The target was a putative DNA-binding protein from Desulfovibrio sp. DV, possibly a single domain of it: MPSPMETVTIPDRLHFPGLLVVRMEDASMEPVIRRHAFVGIDRRRTTLASGELYALDIVPEGLVLIRVMVDTENRRYVLQSENGQPPRHYPFAAPGLTSLGRVVWVIQEL

The starting binder was a nanobody, numbered here sequentially along its chain: QVQLQESGGGLVQAGGSLRLSCAASGQTFSIYSMGWFRQAPGKEREFVALIYLGSGDTYYADSVQGRFTISRDNAETTVYLQMNSLKPEDTAVYYCAARVLGRAGGGGSGRYWGQGTQVTVSS

The predicted pose of the binder on its target:
Amino acid sequence: MPSPMETVTIPDRLHFPGLLVVRMEDASMEPVIRRHAFVGIDRRRTTLASGELYALDIVPEGLVLIRVMVDTENRRYVLQSENGQPPRHYPFAAPGLTSLGRVVWVIQEL
Amino acid sequence: QVQLQESGGGLVQAGGSLRLSCAASGQTFSIYSMGWFRQAPGKEREFVALIYLGSGDTYYADSVQGRFTISRDNAETTVYLQMNSLKPEDTAVYYCAARVLGRAGGGGSGRYWGQGTQVTVSS
Repeated sequence: MPSPMETVTIPDRLHFPGLLVVRMEDASMEPVIRRHAFVGIDRRRTTLASGELYALDIVPEGLVLIRVMVDTENRRYVLQSENGQPPRHYPFAAPGLTSLGRVVWVIQEL
Repeated sequence: QVQLQESGGGLVQAGGSLRLSCAASGQTFSIYSMGWFRQAPGKEREFVALIYLGSGDTYYADSVQGRFTISRDNAETTVYLQMNSLKPEDTAVYYCAARVLGRAGGGGSGRYWGQGTQVTVSS
């Protein structure tokens, strides 16, 4: 039986139809999103806008939270972690990347 | 919580076949993908195959494309890995993995893992 281990109370204004709440399980976005943060994803806003944070499902890696830059000239996404890793380049035409929505809030311990 | 139990591993001669199973239990309604990874001695765990439970879309590592097939049982949250034309280099511990909505993280983070099942391919 799964436990309700990820229960968090949020202000009403942070709840909306289409909200997906996830736990951040790695350190790739620290210090912007810390490991174990609760992160609000707006599933209604899947179109990738340059400079914003998104939840992306990337085969075979899985669900990642990452900053997206849209490089129209080179027809690619540039995906930037916050932990000092080099950016990742993902051509627009490549399969295996799906936008699940925009990160709209983070609740975390300092 | 999700628990994963693998079965079907064993010893087989090169050119032979095995079918692995992975049964998920617990909060299975939240699982959106399941797959298989493997780890040979002295090597890092590597991707083998993945299936998305909603769409049925499948993905394979290049090294197994055309030889392995991942599939699922619609009535239960169980996935299978049919491994044909096995080679000695397929020898590894095979791990079932599941991703659920609500957990983010790349690599091994954010997945539930089974205990692993040994596959040994003799020459």

The site combined strands, including target residues Leu20 to Met24 and Glu61 to Leu65, with loops bearing Glu25, Asp26, Val59 and Pro60. The binder's CDR3 hydrogen-bonded through its backbone to target Arg23, Glu25, Asp26 and Leu63, while CDR2 and framework Phe47 covered the target's Val59 and Pro60. All structures and binding outcomes here were computed, not measured. Each design was compared with the template, meaning the best design up to that point.

The call for R103S was that predicted binding went down. In CDR3, Arg103 had lain against target Glu25 and formed a salt bridge with it. Serine, short and neutral, only grazed that area, and a new contact between binder Tyr59 and target Gly96 apparently did not compensate.

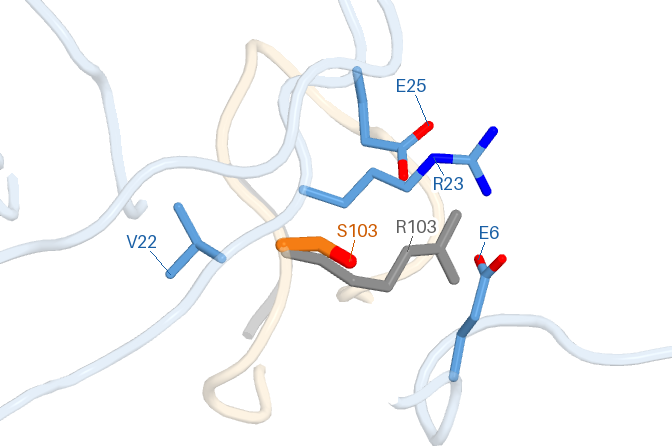
R103S near target Val22, Arg23 and Glu25, with the old side chain gray, the new one orange and target residues blue. Dashes in these pictures mark polar contacts in a single prediction; the text follows the consensus of the predictions, so the two can differ.

Under G105S, the modelled interaction was strongly disfavoured. Gly105 of CDR3 had made a backbone-to-backbone hydrogen bond with target Leu63, and the serine variant had no reliable placement. Glycine fits tight spaces and unusual backbone angles, and either might have mattered here.

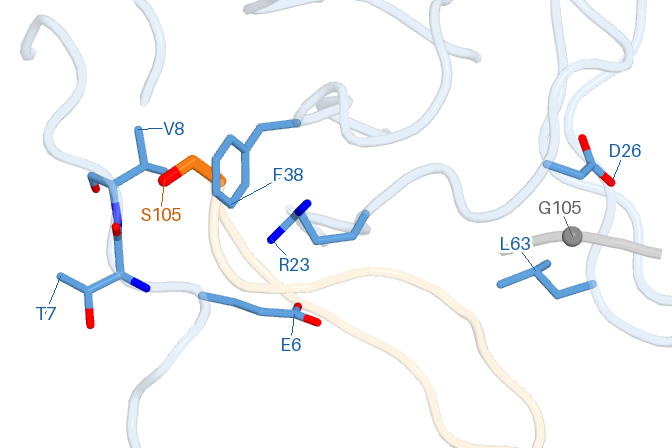
G105S laid onto the template's pose, near target Arg23, Asp26 and Leu63.

The takeaway for S109R was that predicted binding improved. Ser109 of CDR3 had touched target Glu25, whereas arginine reached Asp26 as well. Its positive charge probably suited this acidic pair enough to outweigh the like charge of nearby target Arg35. This design became the template.

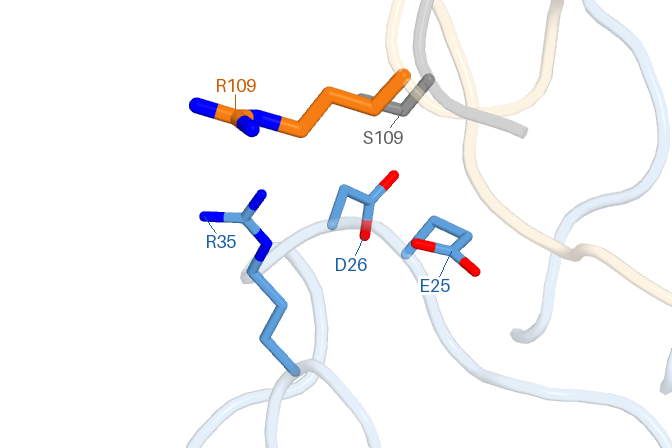
S109R with target Glu25, Asp26 and Arg35.

In the modelled complex, G102L bound less favourably than the template. This CDR3 position kept its backbone hydrogen bond with target Arg23, and leucine found no additional partner. The contacts did not explain the decline.

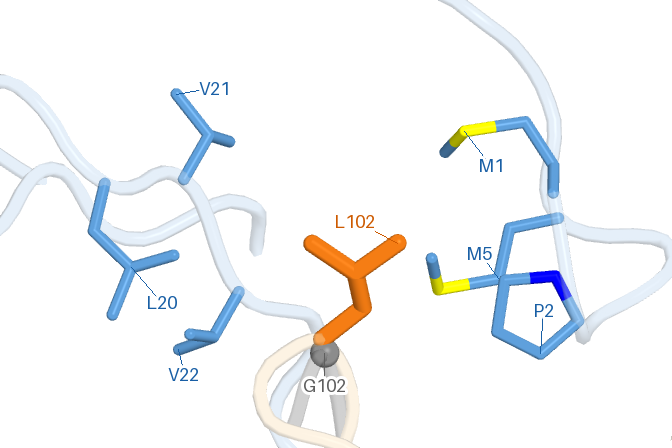
G102L near target Met5, Leu20, Val21 and Val22.

Against the target, the G105K form was predicted to perform far worse than the template. With a long, charged lysine replacing the glycine that bonded to target Leu63, no dependable complex emerged. Acidic residues nearby evidently did not make this a place for a positive side chain.

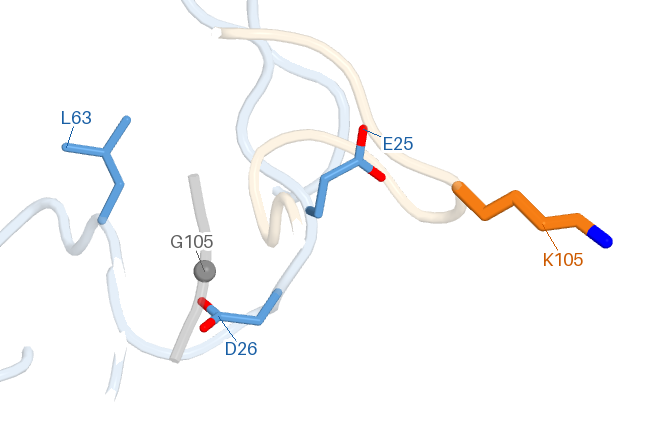
G105K laid onto the template's pose, near target Glu25, Asp26 and Leu63.

For G107T, computed binding was down. Gly107 of CDR3 had only brushed target Glu61, and threonine held no consistent contact, although binder Tyr59 gained one with target Gly96. A residue branched so close to its backbone may have restricted this glycine-rich loop.

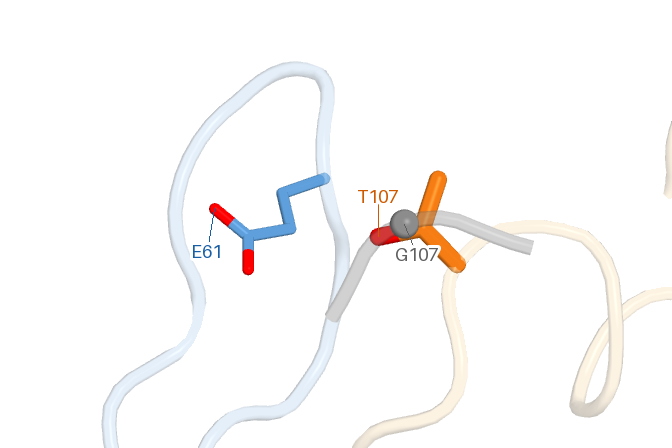
G107T beside target Glu61.

With A104L, the interaction was predicted to be heavily disfavoured. Ala104 of CDR3 had bonded to the backbones of target Arg23 and Glu25 while nestling against Leu63 and Leu65. The leucine variant could not be positioned with any certainty, suggesting that this hydrophobic niche had room for a methyl group but little more.

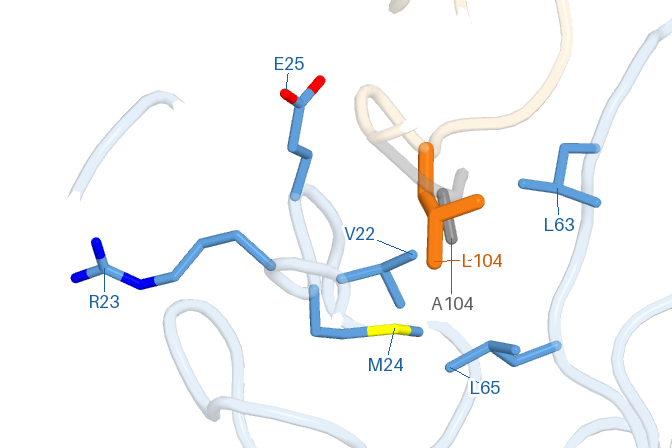
A104L among target Val22, Arg23, Glu25, Leu63 and Leu65.

Predicted binding held about steady with L101V. Leu101 of CDR3 had rested on target Leu20, which the shorter valine scarcely reached, while binder Ala104 picked up a contact with target Val22. Close packing on Leu20 therefore seemed dispensable, but the template kept its leucine.

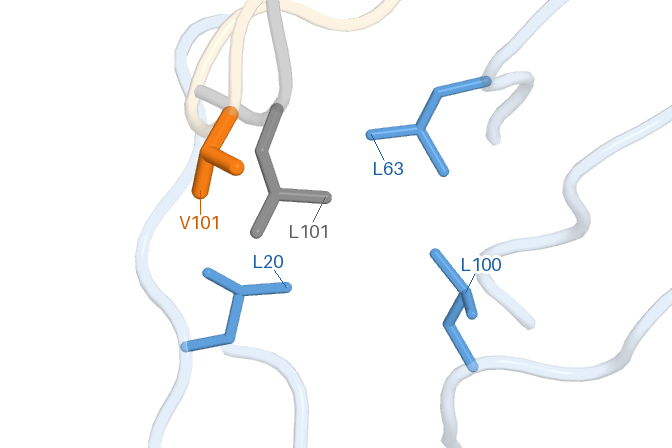
L101V near target Leu20, Leu63 and Leu100.

The R109H variant was modelled as binding less favourably than the template. Histidine still touched target Glu25 and Asp26 and avoided the like-charge pairing with Arg35, and binder Tyr32 gained a hydrogen bond to the backbone of target Leu63. Since histidine is mostly neutral, the decline suggested that arginine's charge mattered more than contact alone.

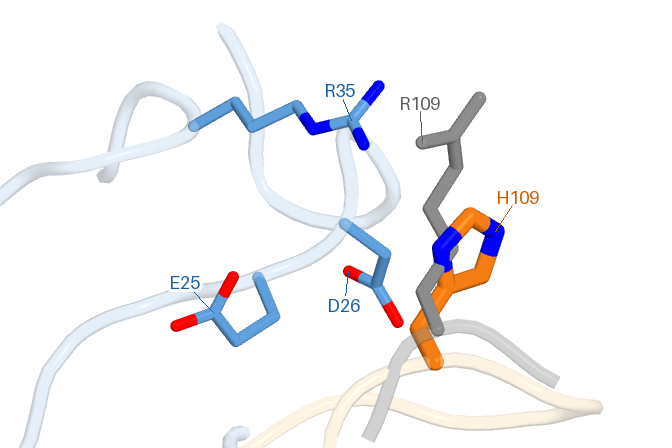
R109H with target Glu25, Asp26 and Arg35.

The Y59E form fared much worse than the template in the prediction. The binder's Tyr59, in CDR2, had leaned on the target's Val59, and the glutamate variant gave no trustworthy arrangement. Trading an aromatic ring for a carboxylate probably removed useful cover from a nonpolar surface.

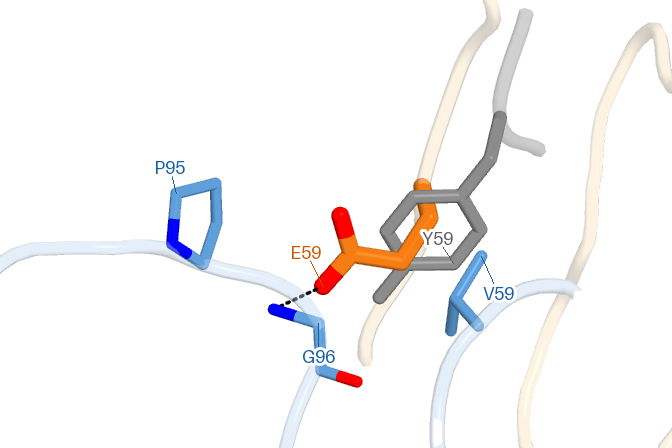
Y59E near target Val59, Pro95 and Gly96.

The call for L50W was a steep fall in predicted binding. Leu50 of CDR2 had also sat against target Val59, and with tryptophan the binder found no convincing position. The large, rigid indole was probably too bulky for the space.

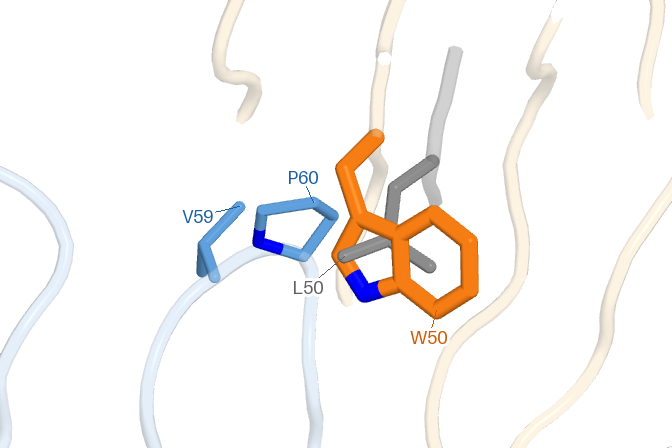
L50W beside target Val59 and Pro60.

Under R103K, the computed interaction was disfavoured. Lysine kept the positive charge and still lay along target Glu25, but the salt bridge disappeared. Arginine's longer reach and broad guanidinium group appeared to meet that carboxylate in a way that lysine could not.

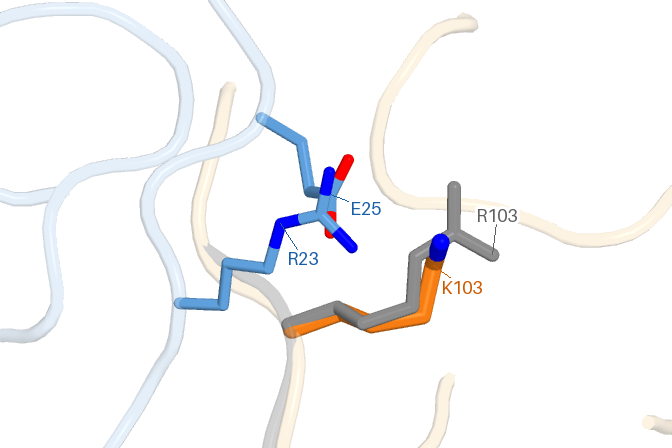
R103K with target Arg23 and Glu25.

With G105W, predicted binding deteriorated sharply. The largest side chain replaced the glycine paired with target Leu63, and no credible complex resulted. Like the small polar and long charged residues before it, an aromatic one seemed unable to fit.

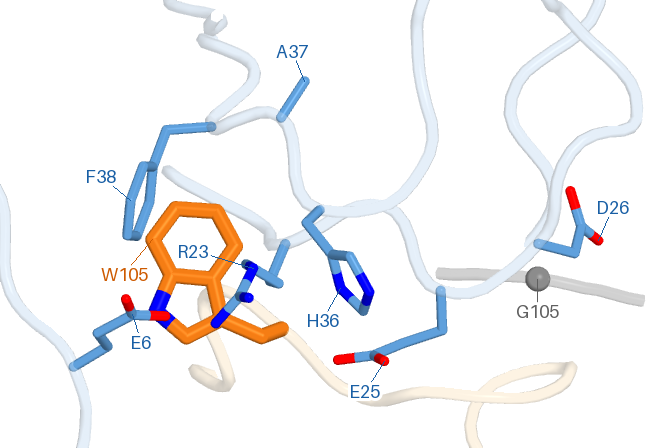
G105W laid onto the template's pose, near target Arg23, Glu25, Asp26 and Phe38.

Tried again, now alongside Arg109, G105S was modelled as binding far less favourably than the template. Where glycine had supported the backbone bond to target Leu63, serine once more left the binder's placement uncertain. The added arginine did not rescue it.

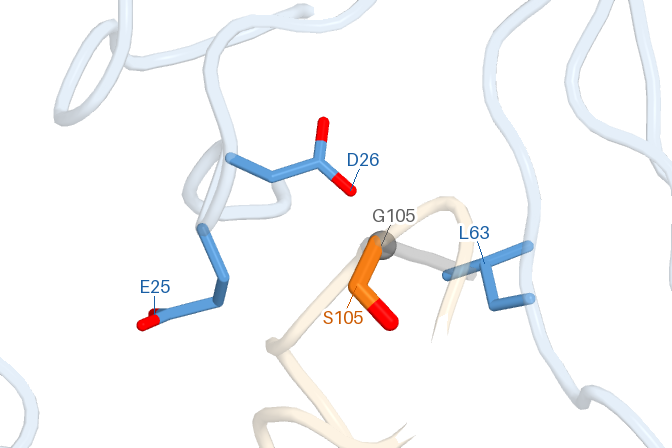
G105S near target Glu25, Asp26 and Leu63.

The L50F form was expected to perform far worse than the template. Phenylalanine preserved the hydrophobic character of the leucine against target Val59, yet yielded no dependable complex. Taken with tryptophan, this pointed to size and shape as the likely constraint.

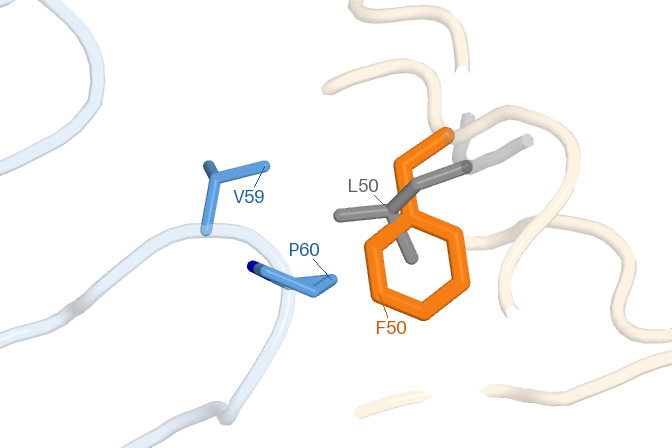
L50F beside target Val59 and Pro60.

For G102Y, predicted binding went up. Tyrosine kept the backbone hydrogen bond with target Arg23 and added a contact with Met5, which neither glycine nor leucine had made. Aromatic rings pair well with methionine, so this was a plausible source of the gain. The design, carrying G102Y/S109R, became the template.

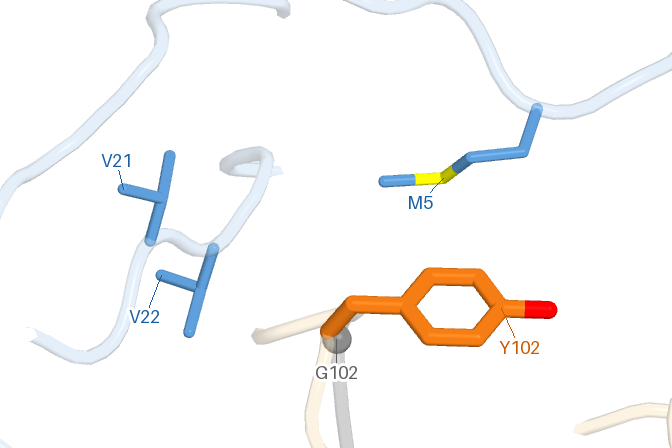
G102Y with target Met5, Val21 and Val22.

Under R103F, the modelled interaction was strongly disfavoured. Phenylalanine could not replace arginine's salt bridge to target Glu25, and the variant had no reliable placement. A nonpolar ring was presumably a poor neighbour for that carboxylate.

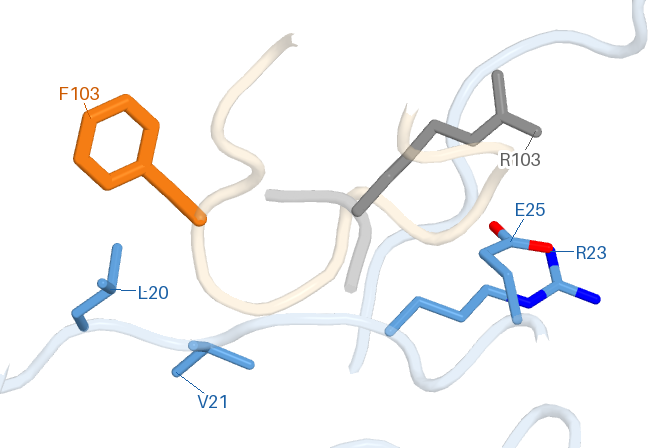
R103F laid onto the template's pose, near target Val21, Arg23 and Glu25.

The takeaway for R99Q was a large improvement in predicted binding. In the template, Arg99 of CDR3 had hydrogen-bonded to the backbone of target Glu61 and touched Gly62. Glutamine instead lay against Leu63 and bonded to its backbone. Binder Gly108 gained a backbone pairing with target Glu61, while binder Arg109 lost contact with Glu25. The shorter, neutral side chain may have let the loop settle more closely along this strand, and the mutation joined the template.

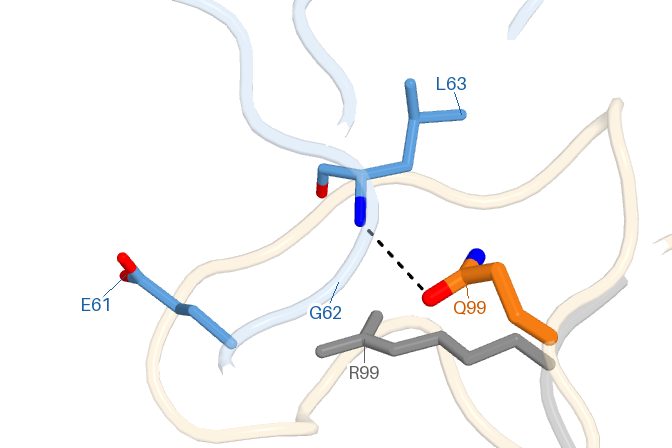
R99Q with target Glu61, Gly62 and Leu63.

On this new background, G105K was computed to bind far less favourably than the template. Lysine again displaced the glycine that bonded to target Leu63, and again no credible complex emerged. Changes elsewhere in CDR3 had apparently not loosened this position.

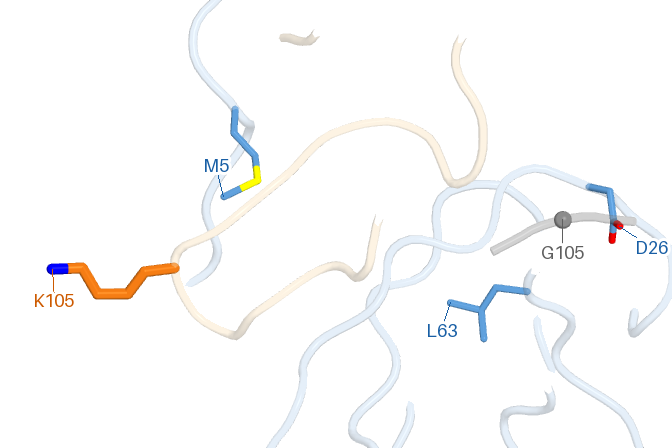
G105K laid onto the template's pose, near target Met5, Asp26 and Leu63.

The best design overall carried R99Q/G102Y/S109R. It was predicted to bind far better than the starting nanobody, with a confidently modelled interface.

Its sequence was: QVQLQESGGGLVQAGGSLRLSCAASGQTFSIYSMGWFRQAPGKEREFVALIYLGSGDTYYADSVQGRFTISRDNAETTVYLQMNSLKPEDTAVYYCAAQVLYRAGGGGRGRYWGQGTQVTVSS

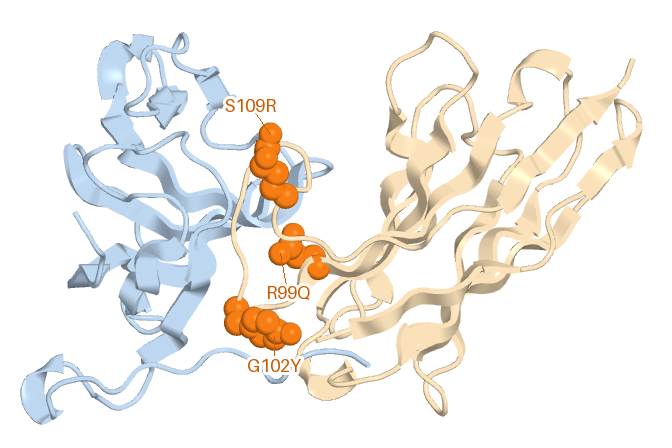
The whole final complex, with the target pale blue, the binder pale orange and the side chains that differ from the start as orange spheres.

The predictions favoured a binder whose CDR3 backbone lay close against target Arg23, Glu25, Asp26, Glu61 and Leu63. That fit appeared to need small residues in the middle of the loop: alanine at 104, against target Leu63 and Leu65, and glycine at 105 and, less critically, 107. Around this core, they favoured a neutral glutamine at 99 to bond with the target's Leu63 backbone, tyrosine at 102 to reach Met5, and arginines at 103 and 109 to face Glu25 and Asp26. Position 101 accepted either leucine or valine.

Over the target's Val59 and Pro60, the preferred CDR2 residues remained leucine at 50 and tyrosine at 59. The changes most strongly disfavoured in the predictions were any side chain tried at 105, leucine at 104, phenylalanine at 103, an aromatic ring at 50 and an acid at 59.